Biochemist: What surface does the antibody cover on this TfoX/Sxy family protein from Actinomycetes? We have the target and a starting Fv, with heavy (HC) and light (LC) chains each numbered sequentially.

Target: MGDDTADRIRAMLPVPWREKAMFGGLSFMVDDKMLLNVRRGGDLLVRVDPERSEKLVAEHGVAVAEMGAGRSMGPSWLTVPAEQFAGDEQLRVWLDEALAFNRQAVAHPRRRR

Starting Fv: VH: EVQLVESGGGLIQPGGSLRLSCVVSGFTLSDSFISWIRQAPGKGLEWVSVILSGTGAAYADSVKGRFTISRDSSQNTLYLQMNSLRAEDTAVYYCARIFGEIVAWGQGTLVTVSS VL: DIQMTQSPSPLSASVGDRVTITCQASQDISKFLNWYQQKPGKAPKLLIHDATTLEAGVPSRFSGSGSGTDFTFTISSLQPEDIATYYCQQYYSPIPTFGGGTKVEIK

A model of the two together, with the target as the first chain:
């Protein structure tokens, strides 16, 4: 059912993106940076501003993501359970958080142009 | 074009320290997942450490507490600080961007730990 | 961590032989598997991603199959330039782990 969540994101993204299969799911790439990953089990891995991480965790009851054997991915990476984006308005909250940080993140200078 | 170039390898005695460098180009270092992967002579590939976009890092159990991965984004350089080196750390050390199917490897730098 | 068990290790074959290498993951990794070729003194080269998809410029004699826990890499007709060590590597996790490698030699 990752396809349903991915279809919702494709319909809602207001910017160009690319998709890459990785990390047990499907990553959406914006400006050559990972925006989020739709996990095989239905959760999202969302890249957020690390300074907002504690607030988002507390406010939404989500958690900092792990990468096996209890290893934290750090505050920029949140695991968002499917119930936290069941409605489109809820999903938009997470897309907006990810897009806001994606715009701030340092991008590689334009190549050969 | 994506390039990774390792340096800093050499001969060191057990218990010594060494810092490896990996200079990258063609992608944004702070937005990438980059690993140190090593290969002992005649042996297979072994993951050593990864640094994530943002603030996360992880280490193989065999090096945890002795090795530290870090980056200086202003210089497009990734580092591996290796302390308390042991004979079993002898290997070619590769810096590799492994981001799903998006893959690039450096040429490697040799670290030899011997009396 | 996800363990990758690769066999055989090593393998000898004649030019023109069909070569088969297997890789087994310690958990279901779907199709998130890379295959690499490494020649002596060189960094590994990616041949196949997503278990089955050939990288651009990779000869069609190379193929990959499988999903879940069991994966197969095949050279349909071994050529002298295929002497190398082959590795599988999972990317189901951000921590990459590798099979032990299969050194392919010509008889």
């Amino acid at each position: 059912m990752g396809d349903d969540t991915a279809d919702r994101i494709r319909a809602m993204l207001p910017v160009p993106w690319r998709e890459k299969a990785m990390f047990g799911g499907l990553s959406f790439m914006v400006d050559d940076k990972m925006l989020l990953n739709v996990r095989r089990g239905g959760d999202l891995l969302v890249r957020v501003d690390p300074e907002r991480s504690e607030k988002l965790v507390a406010e939404h009851g989500v958690a900092v993501a792990e990468m096996g054997a209890g290893r934290s991915m750090g505050p920029s990476w949140l695991t968002v359970p499917a119930e936290q984006f069941a409605g489109d308005e809820q999903l938009r909250v997470w897309l907006d958080e990810a897009l806001a940080f994606n715009r701030q993140a340092v991008a590689h200078p334009r190549r050969r142009r | 074009e994506v390039q990774l170039v390792e340096s800093g390898g050499g001969l060191i005695q057990p218990g010594g320290s060494l810092r490896l460098s990996c200079v990258v180009s063609g992608f944004t270092l702070s937005d990438s997942f980059i690993s140190w992967i090593r290969q002992a002579p005649g042996k297979g590939l072994e993951w050593v450490s990864v640094i994530l976009s943002g603030t996360g890092a992880a280490y193989a159990d065999s090096v945890k507490g002795r090795f530290t991965i870090s980056r200086d984004s202003s210089q497009n350089t990734l580092y591996l600080q290796m302390n308390s080196l042991r004979a079993e750390d002898t290997a070619v050390y590769y810096c590799a961007r492994i981001f799903g199917e998006i893959v690039a490897w450096g040429q490697g730098t040799l670290v030899t730990v011997s009396s | 961590d996800i363990q990758m068990t690769q066999s055989p290790s090593p393998l000898s074959a004649s030019v023109g032989d069909r070569v088969t290498i297997t890789c087994q993951a310690s958990q279901d990794i779907s199709k998130f598997l890379n295959w690499y070729q490494q020649k002596p003194g060189k960094a590994p080269k990616l041949l196949i991603h997503d278990a089955t998809t050939l990288e651009a410029g990779v000869p069609s004699r190379f193929s990959g199959s499988g999903s879940g826990t069991d994966f197969t890499f095949t050279i349909s007709s071994l050529q002298p330039e295929d002497i190398a060590t082959y590795y599988c590597q999972q990317y189901y996790s951000p921590i990459p782990t590798f099979g032990g490698g299969t050194k392919v030699e010509i008889k």

Structural biologist: It covers a hydrophobic patch of strands and loops, including target M22, F23, M67, M73 and W77, bordered by the basic K20, K33, R40, R47 and R71. All structures and binding changes here are computed, not measured. Each trial is compared with the parent, the best design so far.

Biochemist: What does the first trial, HC G26A + LC D28I, do?

Structural biologist: HC G26 has no steady contact, while LC D28 forms a salt bridge with target R40. The pair is predicted to bind far more weakly, so the parent stays. The alanine only grazes target H108, and the isoleucine makes no lasting contact. The lost bridge is a plausible cause, though neither mutation is isolated.

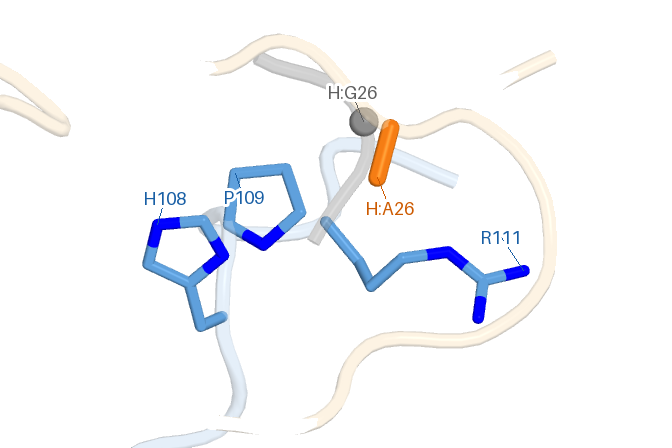
HC G26A near target H108, P109 and R111, with the old side chain gray, the new one orange and target residues blue. In every panel, a dashed line is a polar contact in that particular model; some don't hold up in repeat predictions, and the text doesn't count them.

Biochemist: And HC F33L?

Structural biologist: That ring in CDR-H1 rests against target F23, M73 and W77. Predicted affinity is much lower with leucine, and we keep phenylalanine. The mutant's placement is too uncertain to read contacts from, but a smaller side chain may fail to span those three residues.

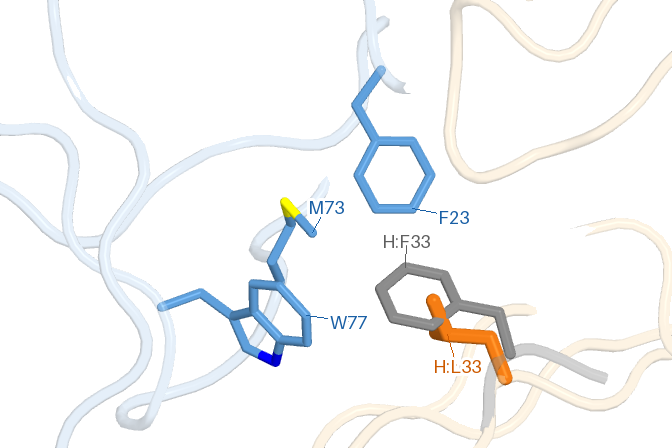
HC F33L with target F23, M73 and W77.

Biochemist: What about LC S30D?

Structural biologist: This CDR-L1 serine just brushes target R40. The mutation is predicted to boost binding and enters the parent. Aspartate forms a salt bridge with R40, so a second acid beside that arginine, alongside LC D28, probably explains the gain.

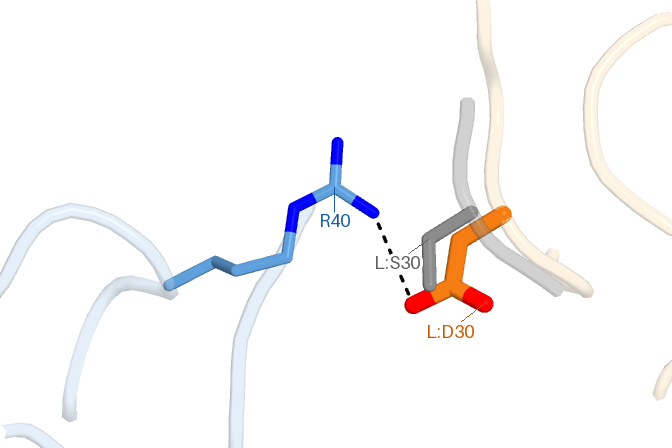
LC S30D beside target R40.

Biochemist: How does HC D31W + LC S93V + LC I95Y fare?

Structural biologist: HC D31 lies against target K33 and pairs with R47's charge. LC S93 skims target F23 and M67, and LC I95 contacts M67 and R71. Predicted affinity is about the same, so the parent stands. Tryptophan covers target K33, R47, F101 and A105, valine meets M67, and tyrosine adds a hydrogen bond to R71. Those gains may merely offset the lost salt bridge and some lost packing elsewhere.

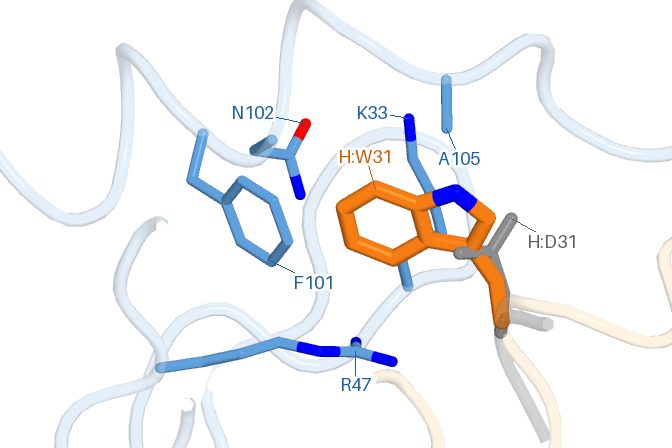
HC D31W among target K33, R47, F101, N102 and A105.

Biochemist: What happens with HC G100D?

Structural biologist: This CDR-H3 glycine lightly touches target M22 and F23. Aspartate is expected to reduce affinity and is not kept. It forms a salt bridge with target K20, but the binder shifts, losing packing on target M29, R71 and M73. The new side chain seems to cost more in fit than its charge returns.

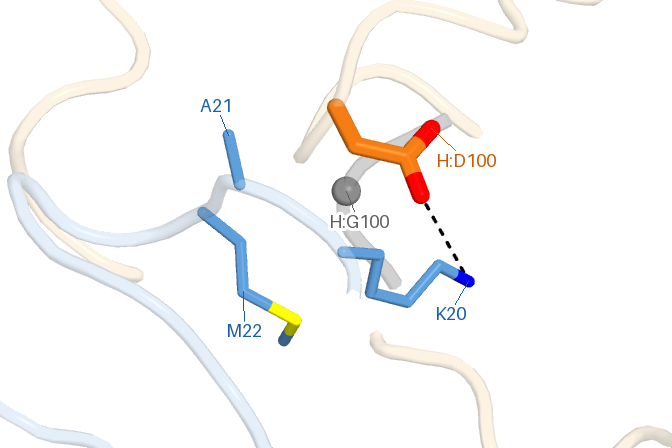
HC G100D near target K20, A21 and M22.

Biochemist: And HC E101Q + LC P94L?

Structural biologist: HC E101 has a salt bridge to target K20, and LC P94 sits against target F23, M67 and M73. This design is predicted to bind more weakly, leaving the parent in place. Glutamine offers K20 only a neutral hydrogen bond, and leucine loses M67. Either could account for the decline.

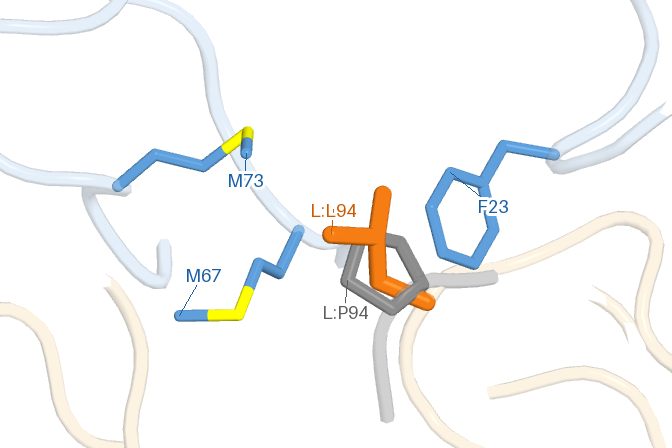
LC P94L with target F23, M67 and M73.

Biochemist: What does HC L52A + HC S53A do in CDR-H2?

Structural biologist: HC L52 contacts target M67 and M73, and HC S53 hydrogen-bonds to target W77. Predicted affinity is higher, and both mutations join the parent. HC A52 only grazes M73 and W77, while HC A53 packs against W77 and hydrogen-bonds to it through its own backbone. Smaller side chains may let the loop settle against the tryptophan, but the credit belongs to the pair.

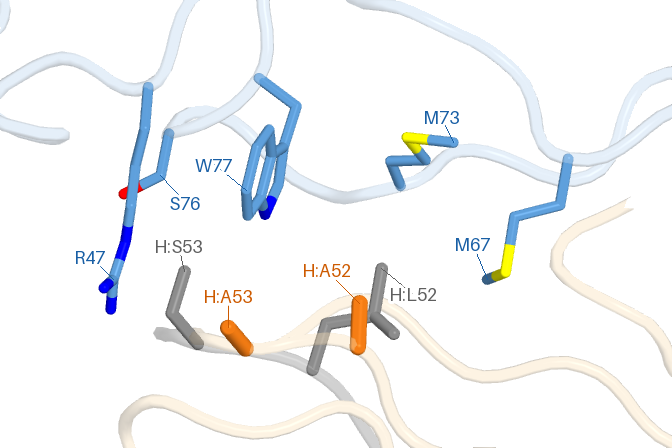
HC S53A + HC L52A among target R47, M67, M73, S76 and W77.

Biochemist: How does HC G100D behave in this parent?

Structural biologist: Here the glycine has no stable target contact. The mutation is again expected to hurt binding, so glycine stays. HC D100 makes a backbone hydrogen bond to target K20, while HC E101 gives up its bridge to K20 for one to target R18. The added acid appears to disturb the loop's existing arrangement.

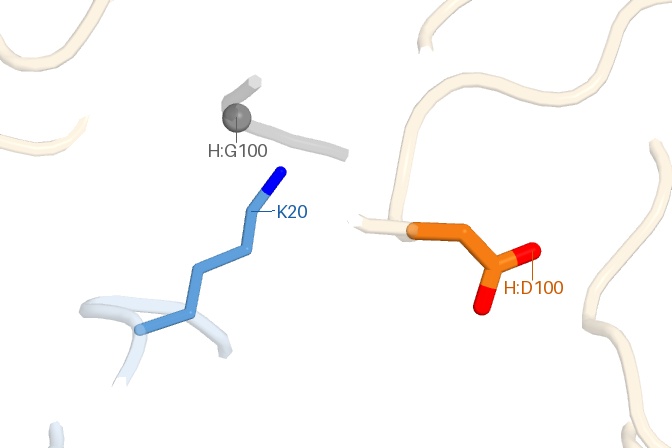
HC G100D near target K20, with the old binder laid onto the new pose.

Biochemist: What about HC T55G + LC D30S + LC Y91D?

Structural biologist: HC T55 skims target G74 and P75, and LC D30 bridges to target R40. LC Y91 lies on target M22 and makes a backbone-to-backbone hydrogen bond with F23. The combination is predicted to bind more tightly and becomes the parent. The glycine has no steady contact, and the restored serine rests on R40 without a bridge. LC D91 bonds through its backbone to both target F23 and G24, and HC A52 now packs on target M67 and M73. Closer seating may outweigh the lost bridge, though no single mutation can be credited.

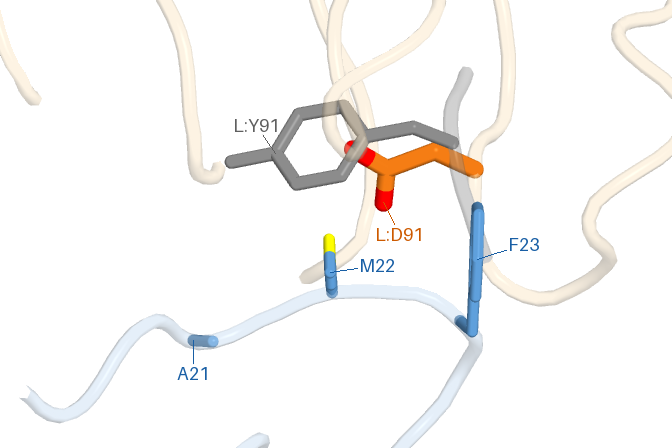
LC Y91D beside target A21, M22 and F23.

Biochemist: And HC D31G + HC G56D + LC D91Y?

Structural biologist: HC D31 engages target K33 and R47, HC G56 brushes target M67 and S72 through G74, and LC D91 has those backbone bonds. These mutations are predicted to diminish binding sharply and are dropped. HC G31 loses the R47 bridge, and the tyrosine regains target M22 but loses the G24 bond. HC D56 hydrogen-bonds to target S72 and lies against M73 and G74, perhaps a poor setting for a charge. Any of them could contribute.

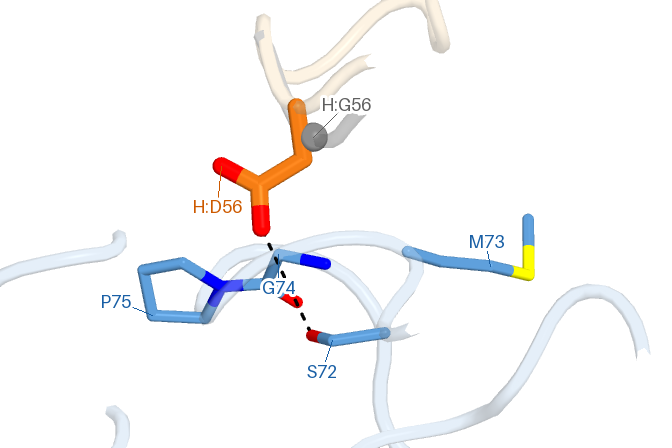
HC G56D beside target S72, M73, G74 and P75.

Biochemist: What comes of HC F33I + HC A58Q?

Structural biologist: HC F33 spans target F23, M73 and W77, and HC A58 touches target R71. Predicted affinity is far lower, so the parent holds. Glutamine contacts target M67 and R71 and bonds to the S72 backbone, but isoleucine retains only F23. Given the leucine result, losing the ring is the likelier cause.

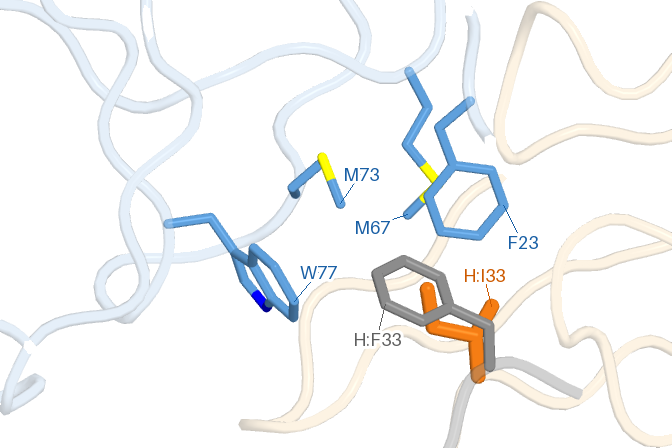
HC F33I with target F23, M67, M73 and W77.

Biochemist: And LC S30G?

Structural biologist: The serine rests on target R40. Predicted binding is essentially unchanged, and serine stays. Glycine hardly reaches R40, suggesting that the serine's contact is worth little.

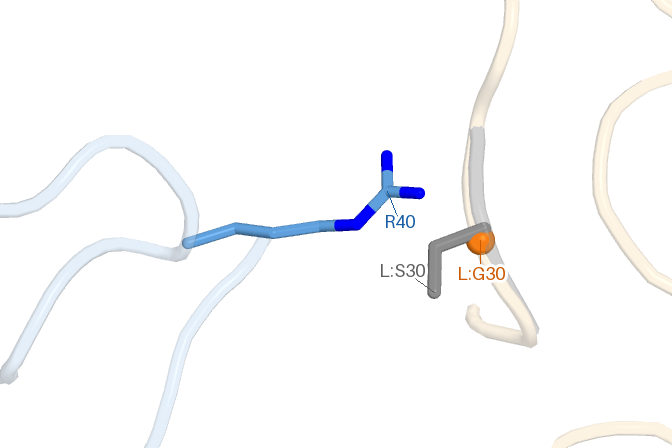
LC S30G beside target R40.

Biochemist: How about HC G26H + HC D31Q + HC Y59W?

Structural biologist: HC G26 has no steady partner, HC D31 contacts target K33 and bridges to R47, and HC Y59 bonds to target R71 through its backbone. The set is expected to neither help nor hurt, and is not adopted. Histidine finds no partner either, glutamine keeps K33 and hydrogen-bonds to R47, and tryptophan preserves the backbone bond. Retaining similar contacts may be enough, even without the charge.

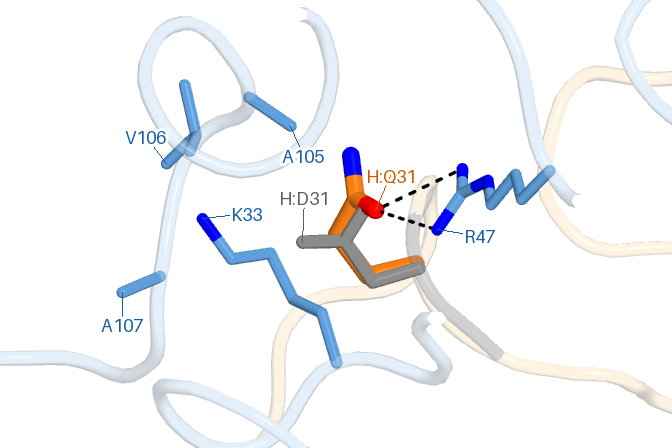
HC D31Q among target K33, R47, A105, V106 and A107.

Biochemist: What does HC A53D + HC G100D give?

Structural biologist: HC A53 packs against and bonds to target W77, while HC G100 grazes target M22 and F23. The pair is expected to reduce affinity greatly and is set aside. HC D53 gains a salt bridge to target R47 and still bonds to W77, and HC D100 makes a backbone bond to target K20, but packing on target F23, M67 and R71 is rearranged or lost. HC G100D is already unfavorable alone in earlier parents, so the share of HC A53D is unclear.

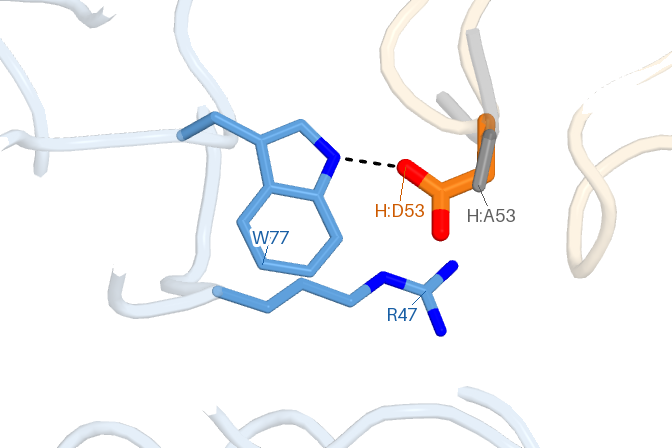
HC A53D with target R47 and W77.

Biochemist: And LC F32K?

Structural biologist: This CDR-L1 ring lies across target A21, M22, G24 and G25. Lysine is predicted to bind more weakly, so the ring remains. The lysine makes just a hydrogen bond to the A21 backbone. A flexible, charged chain probably cannot replace a flat face over that glycine-rich turn.

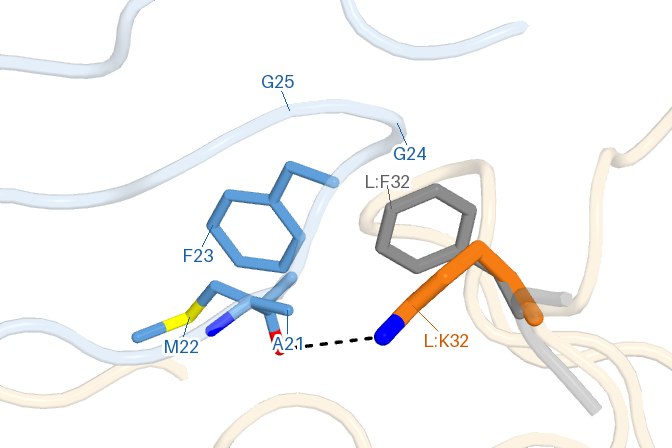
LC F32K beside target A21, M22, F23, G24 and G25.

Biochemist: What about HC T28I + HC F99L?

Structural biologist: HC T28 hydrogen-bonds to the backbone of target H108, and HC F99 contacts target K20, M22 and M29. Predicted affinity barely moves, and the parent is retained. Isoleucine has no lasting contact, and leucine trades the ring's packing for a backbone bond to K20. The contacts do not explain why this costs so little.

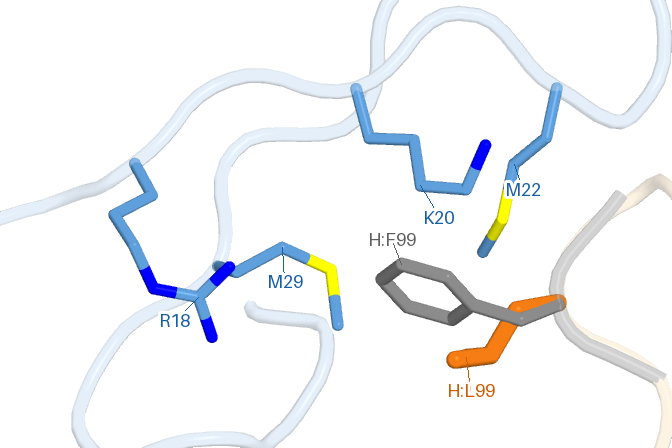
HC F99L among target R18, K20, M22 and M29.

Biochemist: And HC T28I alone?

Structural biologist: The threonine has that same bond to target H108. Predicted binding again stays level, so threonine remains. The bond disappears with nothing replacing it, suggesting that it matters little and that HC F99L is also roughly neutral.

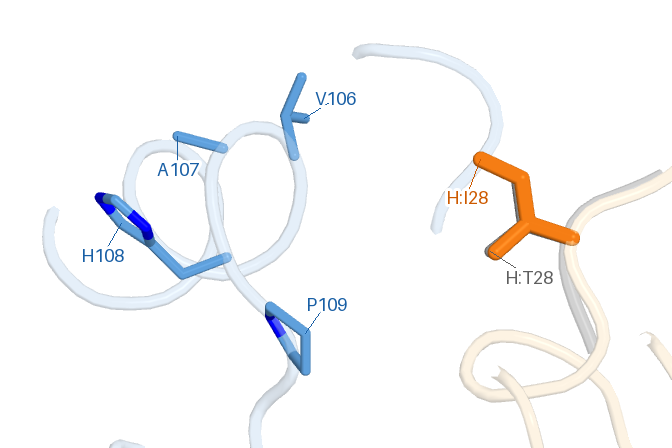
HC T28I near target V106, A107, H108 and P109.

Biochemist: Which design is best overall?

Structural biologist: The one carrying HC L52A + HC S53A + HC T55G + LC Y91D, with LC S30 restored. It is predicted to bind far more tightly than the start, and its interface is modelled with confidence.

Final Fv: VH: EVQLVESGGGLIQPGGSLRLSCVVSGFTLSDSFISWIRQAPGKGLEWVSVIAAGGGAAYADSVKGRFTISRDSSQNTLYLQMNSLRAEDTAVYYCARIFGEIVAWGQGTLVTVSS VL: DIQMTQSPSPLSASVGDRVTITCQASQDISKFLNWYQQKPGKAPKLLIHDATTLEAGVPSRFSGSGSGTDFTFTISSLQPEDIATYYCQQDYSPIPTFGGGTKVEIK

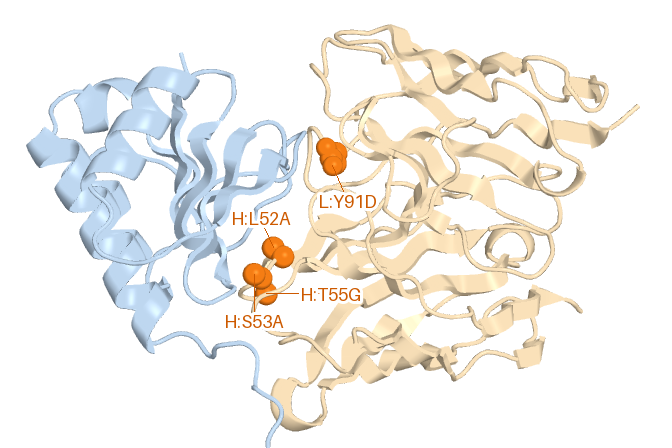
The final complex, with the target pale blue, the binder pale orange and side chains that differ from the start as orange spheres.

Biochemist: So what does this target want from a binder?

Structural biologist: The predictions favor aromatic rings at HC F33, against target F23, M73 and W77, and at LC F32, over the G24 and G25 turn. They favor small residues at HC 52, 53 and 55, and backbone bonds from LC D91 to target F23 and G24, though that evidence comes from combinations. Acids at LC 28 and HC 101, facing target R40 and K20, also look worth keeping. HC 28, HC 99 and LC 30 tolerate some change, and HC 31 seems to accept several side chains that reach target R47.

Avoid aliphatic replacements at HC 33, lysine at LC 32 and aspartate in place of HC G100. Despite the basic rim, an added salt bridge is not expected to help when it disturbs the fit on the hydrophobic center.